The target was a bacterial NAD(P)-dependent oxidoreductase of the SDR family: MNTSSTMNKPLAGKKALVTGGARGIGAAIVKRLAEDGASVAFTYVSAQSKAEELVQEVKSAGGHALAIRADSADAGAVKGAVEEAIQAFGGIDILVNNAGIAGLKPYDQYTLEEFRSNGGG

The starting binder was a nanobody: QVQLQESGGGLVQPGGSLRLSCAASGSTSSINRMGWYRQDPGKGRELVALIFTNGYTHYAGSVKGRFTISRDNAKNTVYLEMSSLKPEDTAVYYCNARPMRIDGIAQEFWGQGTQVTVSS

Residues are numbered sequentially along each chain, without an antibody numbering scheme. Every structure and outcome here was predicted by computer, and none was tested experimentally.

The site consisted of a target strand, H64 to R69, and its neighbouring helices. The nanobody's CDR3 ran along the strand, pairing backbone to backbone, and reached the helix bearing target Q48 and E52. CDR1 and CDR2 faced another helix, which presented the small G76 and G80, the acidic E83 and E84, and the polar Q87. Each mutant was built on the best design so far, called the template, and compared with it.

We begin with N32S+F52Y. In the starting binder, N32 of CDR1 hydrogen-bonded to target Q87, and F52 of CDR2 rested against E83, E84 and Q87. The mutant ranked higher and became the template. S32 now bonded to target E84, while Y52 lay over G80 and E84. Binder Y37, T53 and Y56 also gained hydrogen bonds, to target R69, Q87 and the G76 backbone respectively. The pair probably seated both loops better on the helix, though neither substitution could be credited alone.

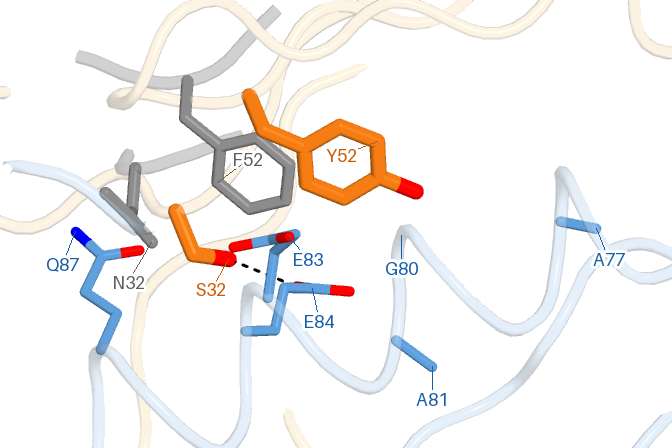
N32S+F52Y beside target G80, E84 and Q87, with old side chains gray, new ones orange and target residues blue. The close-ups each come from a single predicted structure, whose polar contacts are dashed; some don't hold up in repeat predictions, and the text doesn't count them.

In H58N+D103N, the CDR2 histidine had contacted target G76 and A77, and the CDR3 aspartate had only grazed H64, A65 and L66. This mutant underperformed in silico and was set aside. N58 kept little hold on the helix, whereas N103 met target K59 and H64 and bonded to the backbone of G63 and A65. Those added contacts did not explain the decline; losing a negative charge near K59 may have mattered.

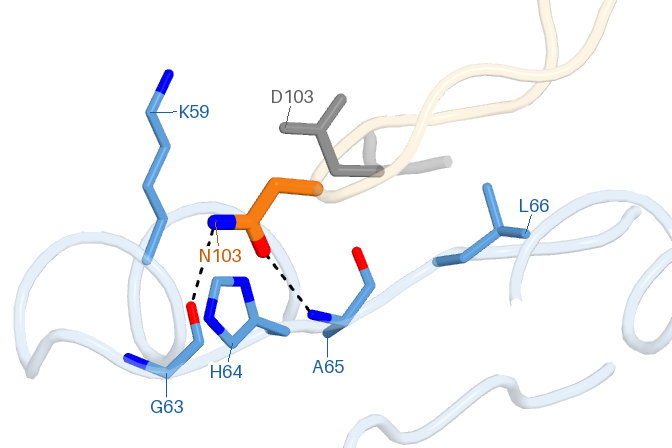
D103N with target K59, G63, H64 and A65.

M100V+G104Y changed CDR3, where M100 had leaned on target Q87 and A88, and G104 had paired with the backbone of A65 and A67. The combination was predicted to be advantageous and was carried forward. V100 settled against target L66 and E84, and Y104 kept the backbone bond to A67. Binder I102 gained packing with target H64 and F89, and D103 with K59, although Y37 lost its bond to R69. Exchanging two flexible residues for more constrained ones may have helped shape the loop to the strand.

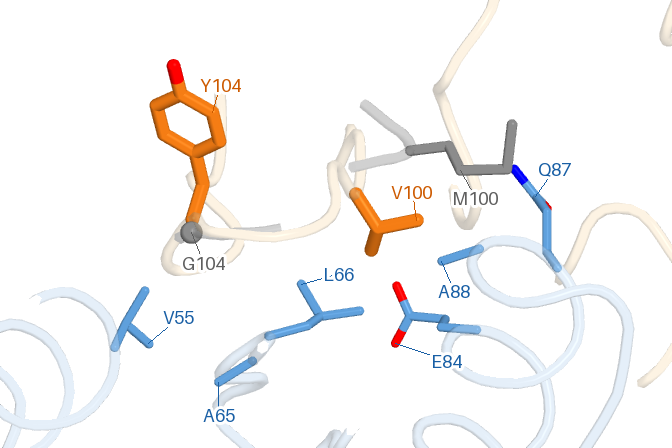
M100V+G104Y among target V55, A65, L66, E84 and A88.

H58N+D103N was then tried on this new template. Here H58 touched target G76 and A77 and bonded to D74, while D103 lay against K59 and bonded to H64 and the A65 backbone. Again the pair ranked lower. N58 retained only G76, and N103 bonded to the backbone of G63 and A65 but lost H64. A neutral amide plausibly suited this lysine and histidine patch less well than a carboxylate.

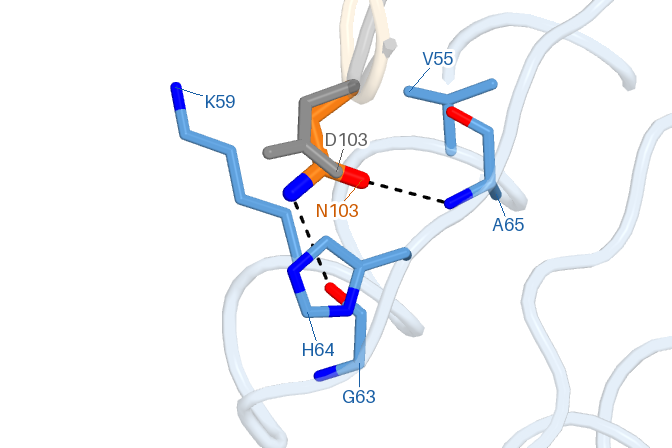
D103N near target V55, K59, H64 and A65.

D103G+Y104G removed two adjacent side chains, from the residue that engaged target K59, H64 and A65 and the one whose backbone paired with A67. It ranked far below the template. G104 bonded to both A65 and A67, but G103 scarcely reached the strand, and binder V100 shifted from target L66 and E84 to Q87. Consecutive glycines probably left the loop too flexible, besides removing its charge at 103.

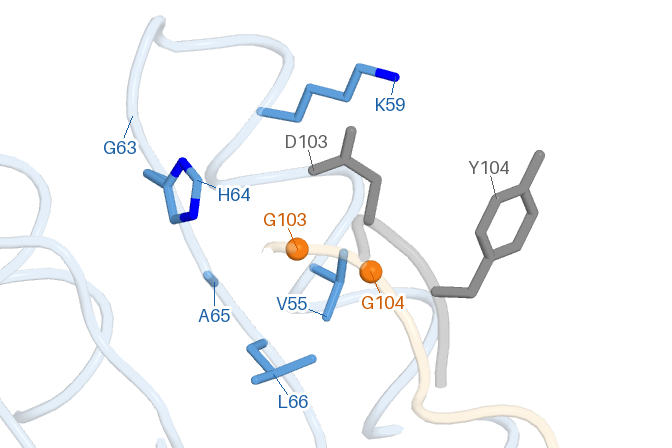
D103G+Y104G alongside target K59, H64, A65 and L66.

Over in CDR2, Y52I+Y56N replaced two rings. Y52 had covered target G80 and E84, and Y56 had covered K79 and G80 while bonding to the G76 backbone. The substitutions were predicted to be severely damaging. I52 reached only G80, N56 turned to E83, and binder N54 and H58 lost their bonds to target E83 and D74. Glycine leaves a flat spot on a helix, and broad rings likely filled the one at G80 better.

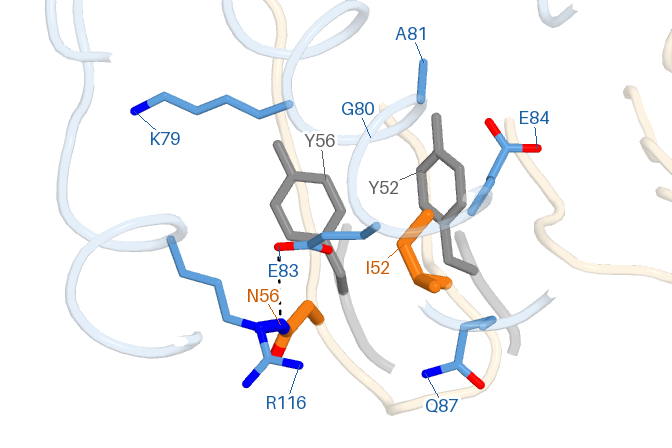
Y52I+Y56N facing target K79, G80, E83 and E84.

H58E+I105P altered both flanks of the interface: H58 beside target D74, G76 and A77, and I105 nestled among Y44, Q48, E52 and A67. The mutant underperformed badly in silico, and no reliable binding arrangement emerged. Without contacts to inspect, we can only infer that glutamate was repelled by D74, or that proline distorted the CDR3 backbone and gave up isoleucine's packing.

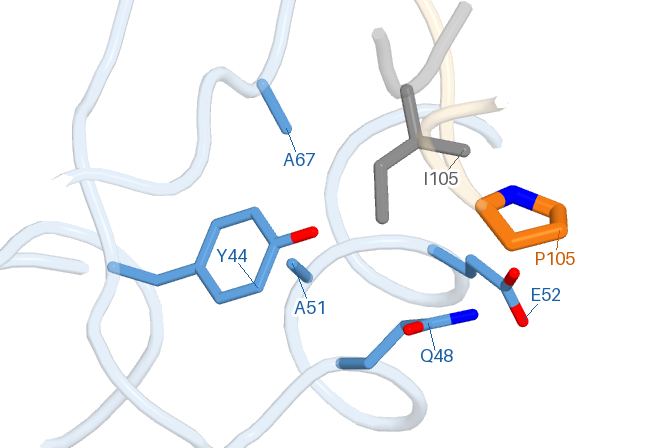
I105P overlaid on the template's pose, with target Y44, Q48, E52 and A67.

In CDR1, S32L+R33H replaced two residues that both touched target E84, the serine through a hydrogen bond. This pair ranked far lower and could not be placed on the target with confidence. A leucine side chain cannot donate that bond, and histidine is mostly uncharged, so the loop may have become a poorer partner for the acidic helix.

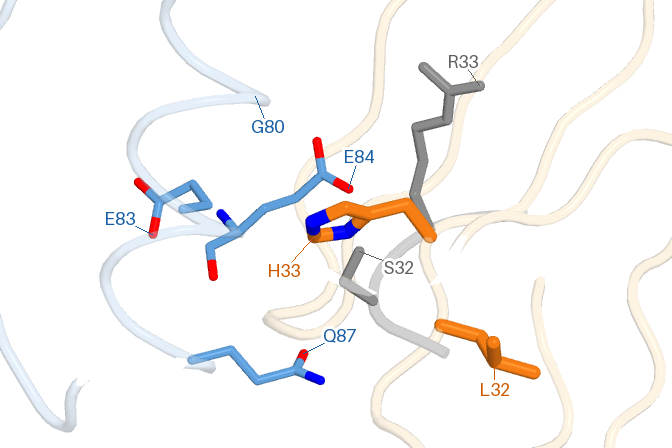
S32L+R33H superimposed on the template's pose, near target E83, E84 and Q87.

Next came Y104N+E108R. Binder Y104 had paired with the backbone of target A67, and E108 had formed a salt bridge with R69. The predicted damage was large. N104 merely brushed target V55, R108 put a positive charge beside R69, and binder Y56 and H58 lost some of their contacts. Charge repulsion was a likely contributor, although the lost backbone pairing could also have counted.

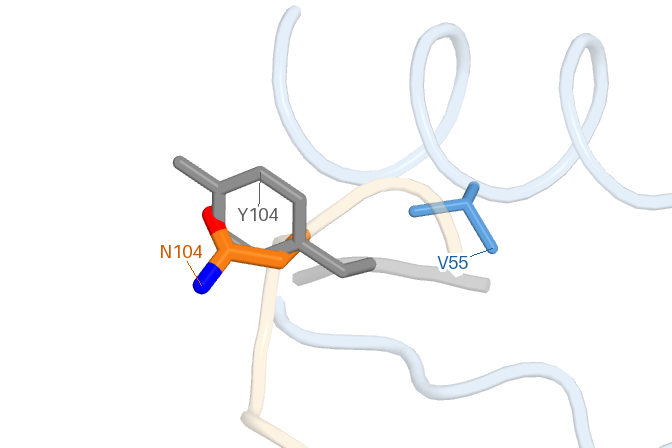
Y104N next to target V55.

Y52D+Y56I returned to the tyrosines that together spanned target G76, K79, G80 and E84. It fell far below the template in the ranking, with its position on the target left uncertain. Both rings were gone, and aspartate would presumably have brought a negative charge close to target E83 and E84.

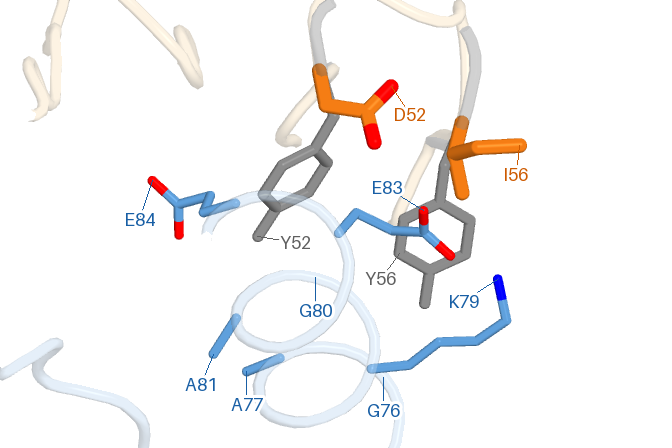
Y52D+Y56I laid over the template's pose, with target G76, K79, G80 and E84.

Y52F+D103N took the hydroxyl from the ring over target G80 and E84, and the charge from the residue beside K59 and H64. In silico, it underperformed by a wide margin. F52 kept the same packing partners, while N103 again lost H64. The drop exceeded that of H58N+D103N, suggesting that the hydroxyl at 52 mattered, though the contacts did not show why.

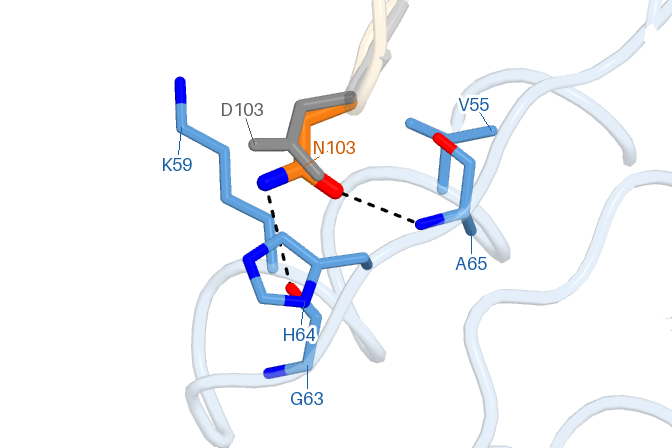
D103N against target K59, G63, H64 and A65.

D103I+A106K changed the aspartate at target K59, H64 and A65, along with an alanine that touched I68 and paired with the A67 backbone. The mutant was predicted to be strongly damaging, and it yielded no dependable model of the complex. Isoleucine could not offer aspartate's polar interactions, and a long lysine may not have fitted where the two backbones ran so close.

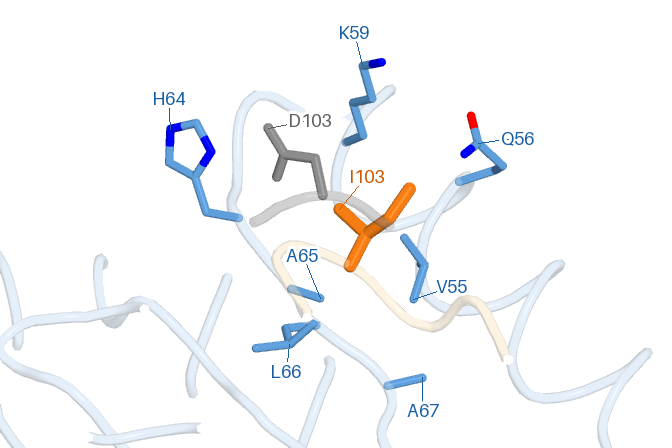
D103I placed on the template's pose, among target K59, H64, A65 and L66.

With Y52L+N54H, the starting contacts were the tyrosine's with target G80 and E84, and the asparagine's hydrogen bond to E83. The result ranked much lower. L52 lay against E83 and E84, leaving G80, and H54 only skimmed E83 and Q87. Branched leucine seemed a poor stand-in for a flat ring, but the missing bond at 54 was an equally possible cause.

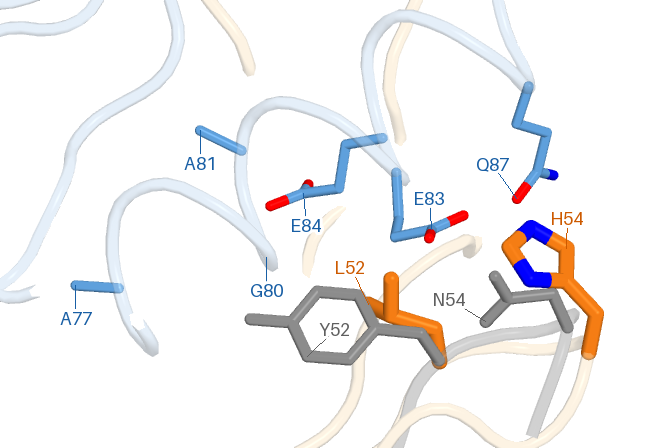
Y52L+N54H by target G80, E83, E84 and Q87.

D103G+E108D trimmed two acidic residues, one engaging target K59, H64 and A65, the other bridging to R69. It heavily underperformed the template in silico. D108 preserved the salt bridge, whereas G103 kept only a backbone bond to A65. That pointed toward the missing side chain at 103, without excluding a cost from the shorter reach at 108.

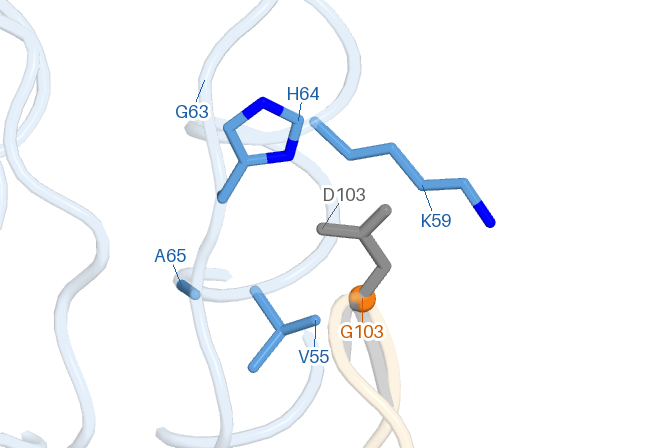
D103G with target V55, K59, H64 and A65.

In H58N+P99L, the histidine had bonded to target D74 and touched G76 and A77, while the CDR3 proline had made no lasting target contact. This mutant outperformed the template in silico and replaced it. N58 touched only G76, L99 still had no consistent partner, and binder N54 gained packing against target E83. These contacts did little to explain the gain. Since H58N had twice ranked lower alongside D103N, its companion seemed to matter, and leucine may have let CDR3 adopt a more suitable shape.

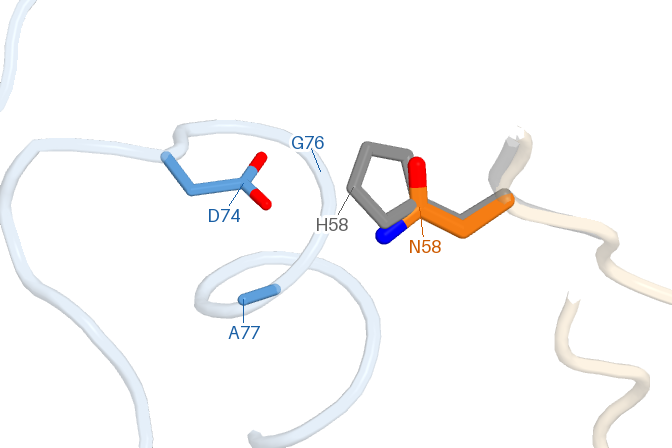
H58N beside target D74, G76 and A77.

On that template, S30R+Y56F changed a CDR1 serine that lightly touched target Q87, and the tyrosine that lay on K79, G80 and E83 and bonded to the G76 backbone. It ranked far lower. R30 remained peripheral, and F56 kept the packing but lost the hydrogen bond. CDR3 contacts shifted too, with binder I102 leaving target H64 and A88 as Y104 took them up. The hydroxyl at 56 probably helped anchor CDR2, although arginine's effect could not be separated.

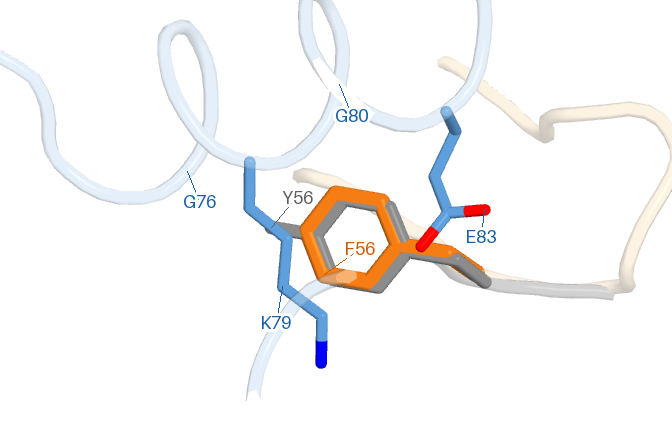
Y56F over target G76, K79, G80 and E83.

Y52S+Y56N put small polar residues in place of the two rings lying along the target helix from G76 to E84. The exchange was predicted to be highly damaging. S52 made only glancing contact with E83, and N56 bonded to E83 while binder N54 lost its hold there. One new hydrogen bond apparently could not make up for uncovering G80.

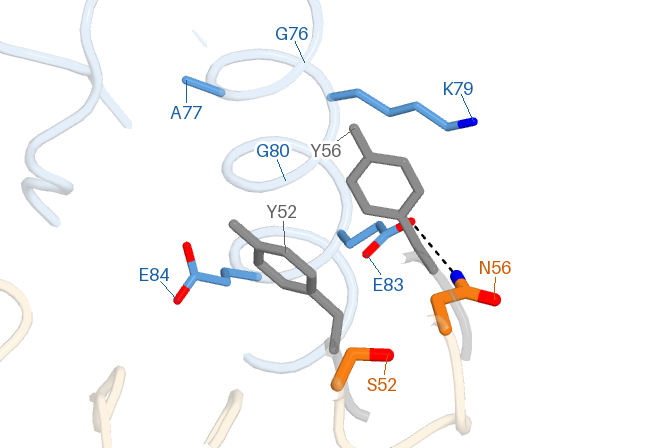
Y52S+Y56N opposite target G76, G80, E83 and E84.

S32N+T53A restored the original residue at 32, where serine had bonded to target E84, and replaced the CDR2 threonine that bonded to Q87. The mutant ranked lower and was not kept. N32 touched E84 and bonded to Q87, but A53 hardly reached Q87, and the backbone of binder I31 lost its bond to that residue. Serine and threonine likely divided these two polar partners more effectively.

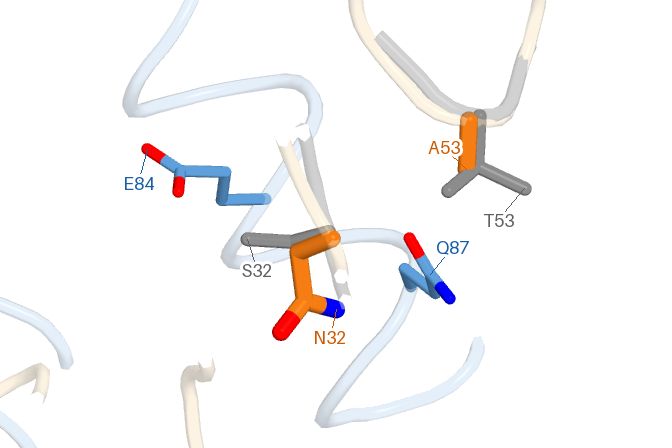
S32N+T53A with target E84 and Q87.

The best design overall thus carried N32S+F52Y+H58N+P99L+M100V+G104Y. It ranked far higher than the starting nanobody, and its interface was predicted with confidence.

Its sequence was: QVQLQESGGGLVQPGGSLRLSCAASGSTSSISRMGWYRQDPGKGRELVALIYTNGYTNYAGSVKGRFTISRDNAKNTVYLEMSSLKPEDTAVYYCNARLVRIDYIAQEFWGQGTQVTVSS

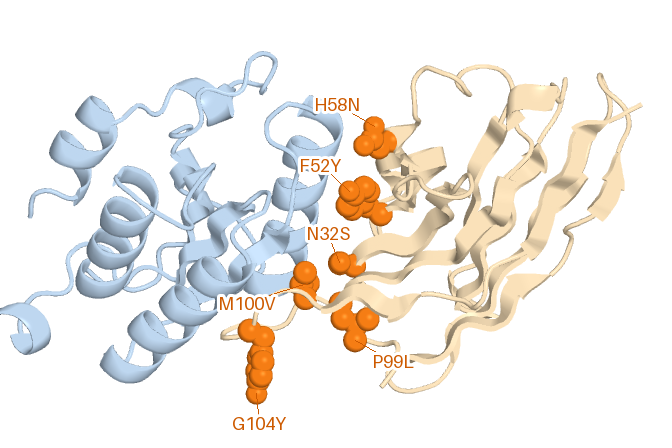
The whole final complex, with the target pale blue, the binder pale orange and the side chains that differ from the start as orange spheres.

So what did this target want from a binder? On the helix around target G80, the predictions favored tyrosines at binder positions 52 and 56, their rings covering the flat surface and Y56 bonding to the G76 backbone. Around them they favored small polar side chains: binder S32 for target E84, T53 for Q87 and N54 for E83. Binder R98, never varied, added a salt bridge to E84.

Along the target strand, the predictions favored a CDR3 that paired its backbone with A65 and A67 through positions 103, 104 and 106, with aspartate at 103 facing target K59 and H64. Nonpolar binder residues V100, I102, I105 and A106 supplied the packing. Y104, L99 and N58 belonged to the favored combination, but because substitutions always came in pairs, all single-position preferences remained inferences.

The predictions disfavored mutants that removed either CDR2 tyrosine's ring or hydroxyl, took away the charge at 103, or set like charges together, as with binder R108 beside target R69. They also argued, less directly, against proline at 105 or a long charged side chain at 106, where CDR3 lay closely along the strand.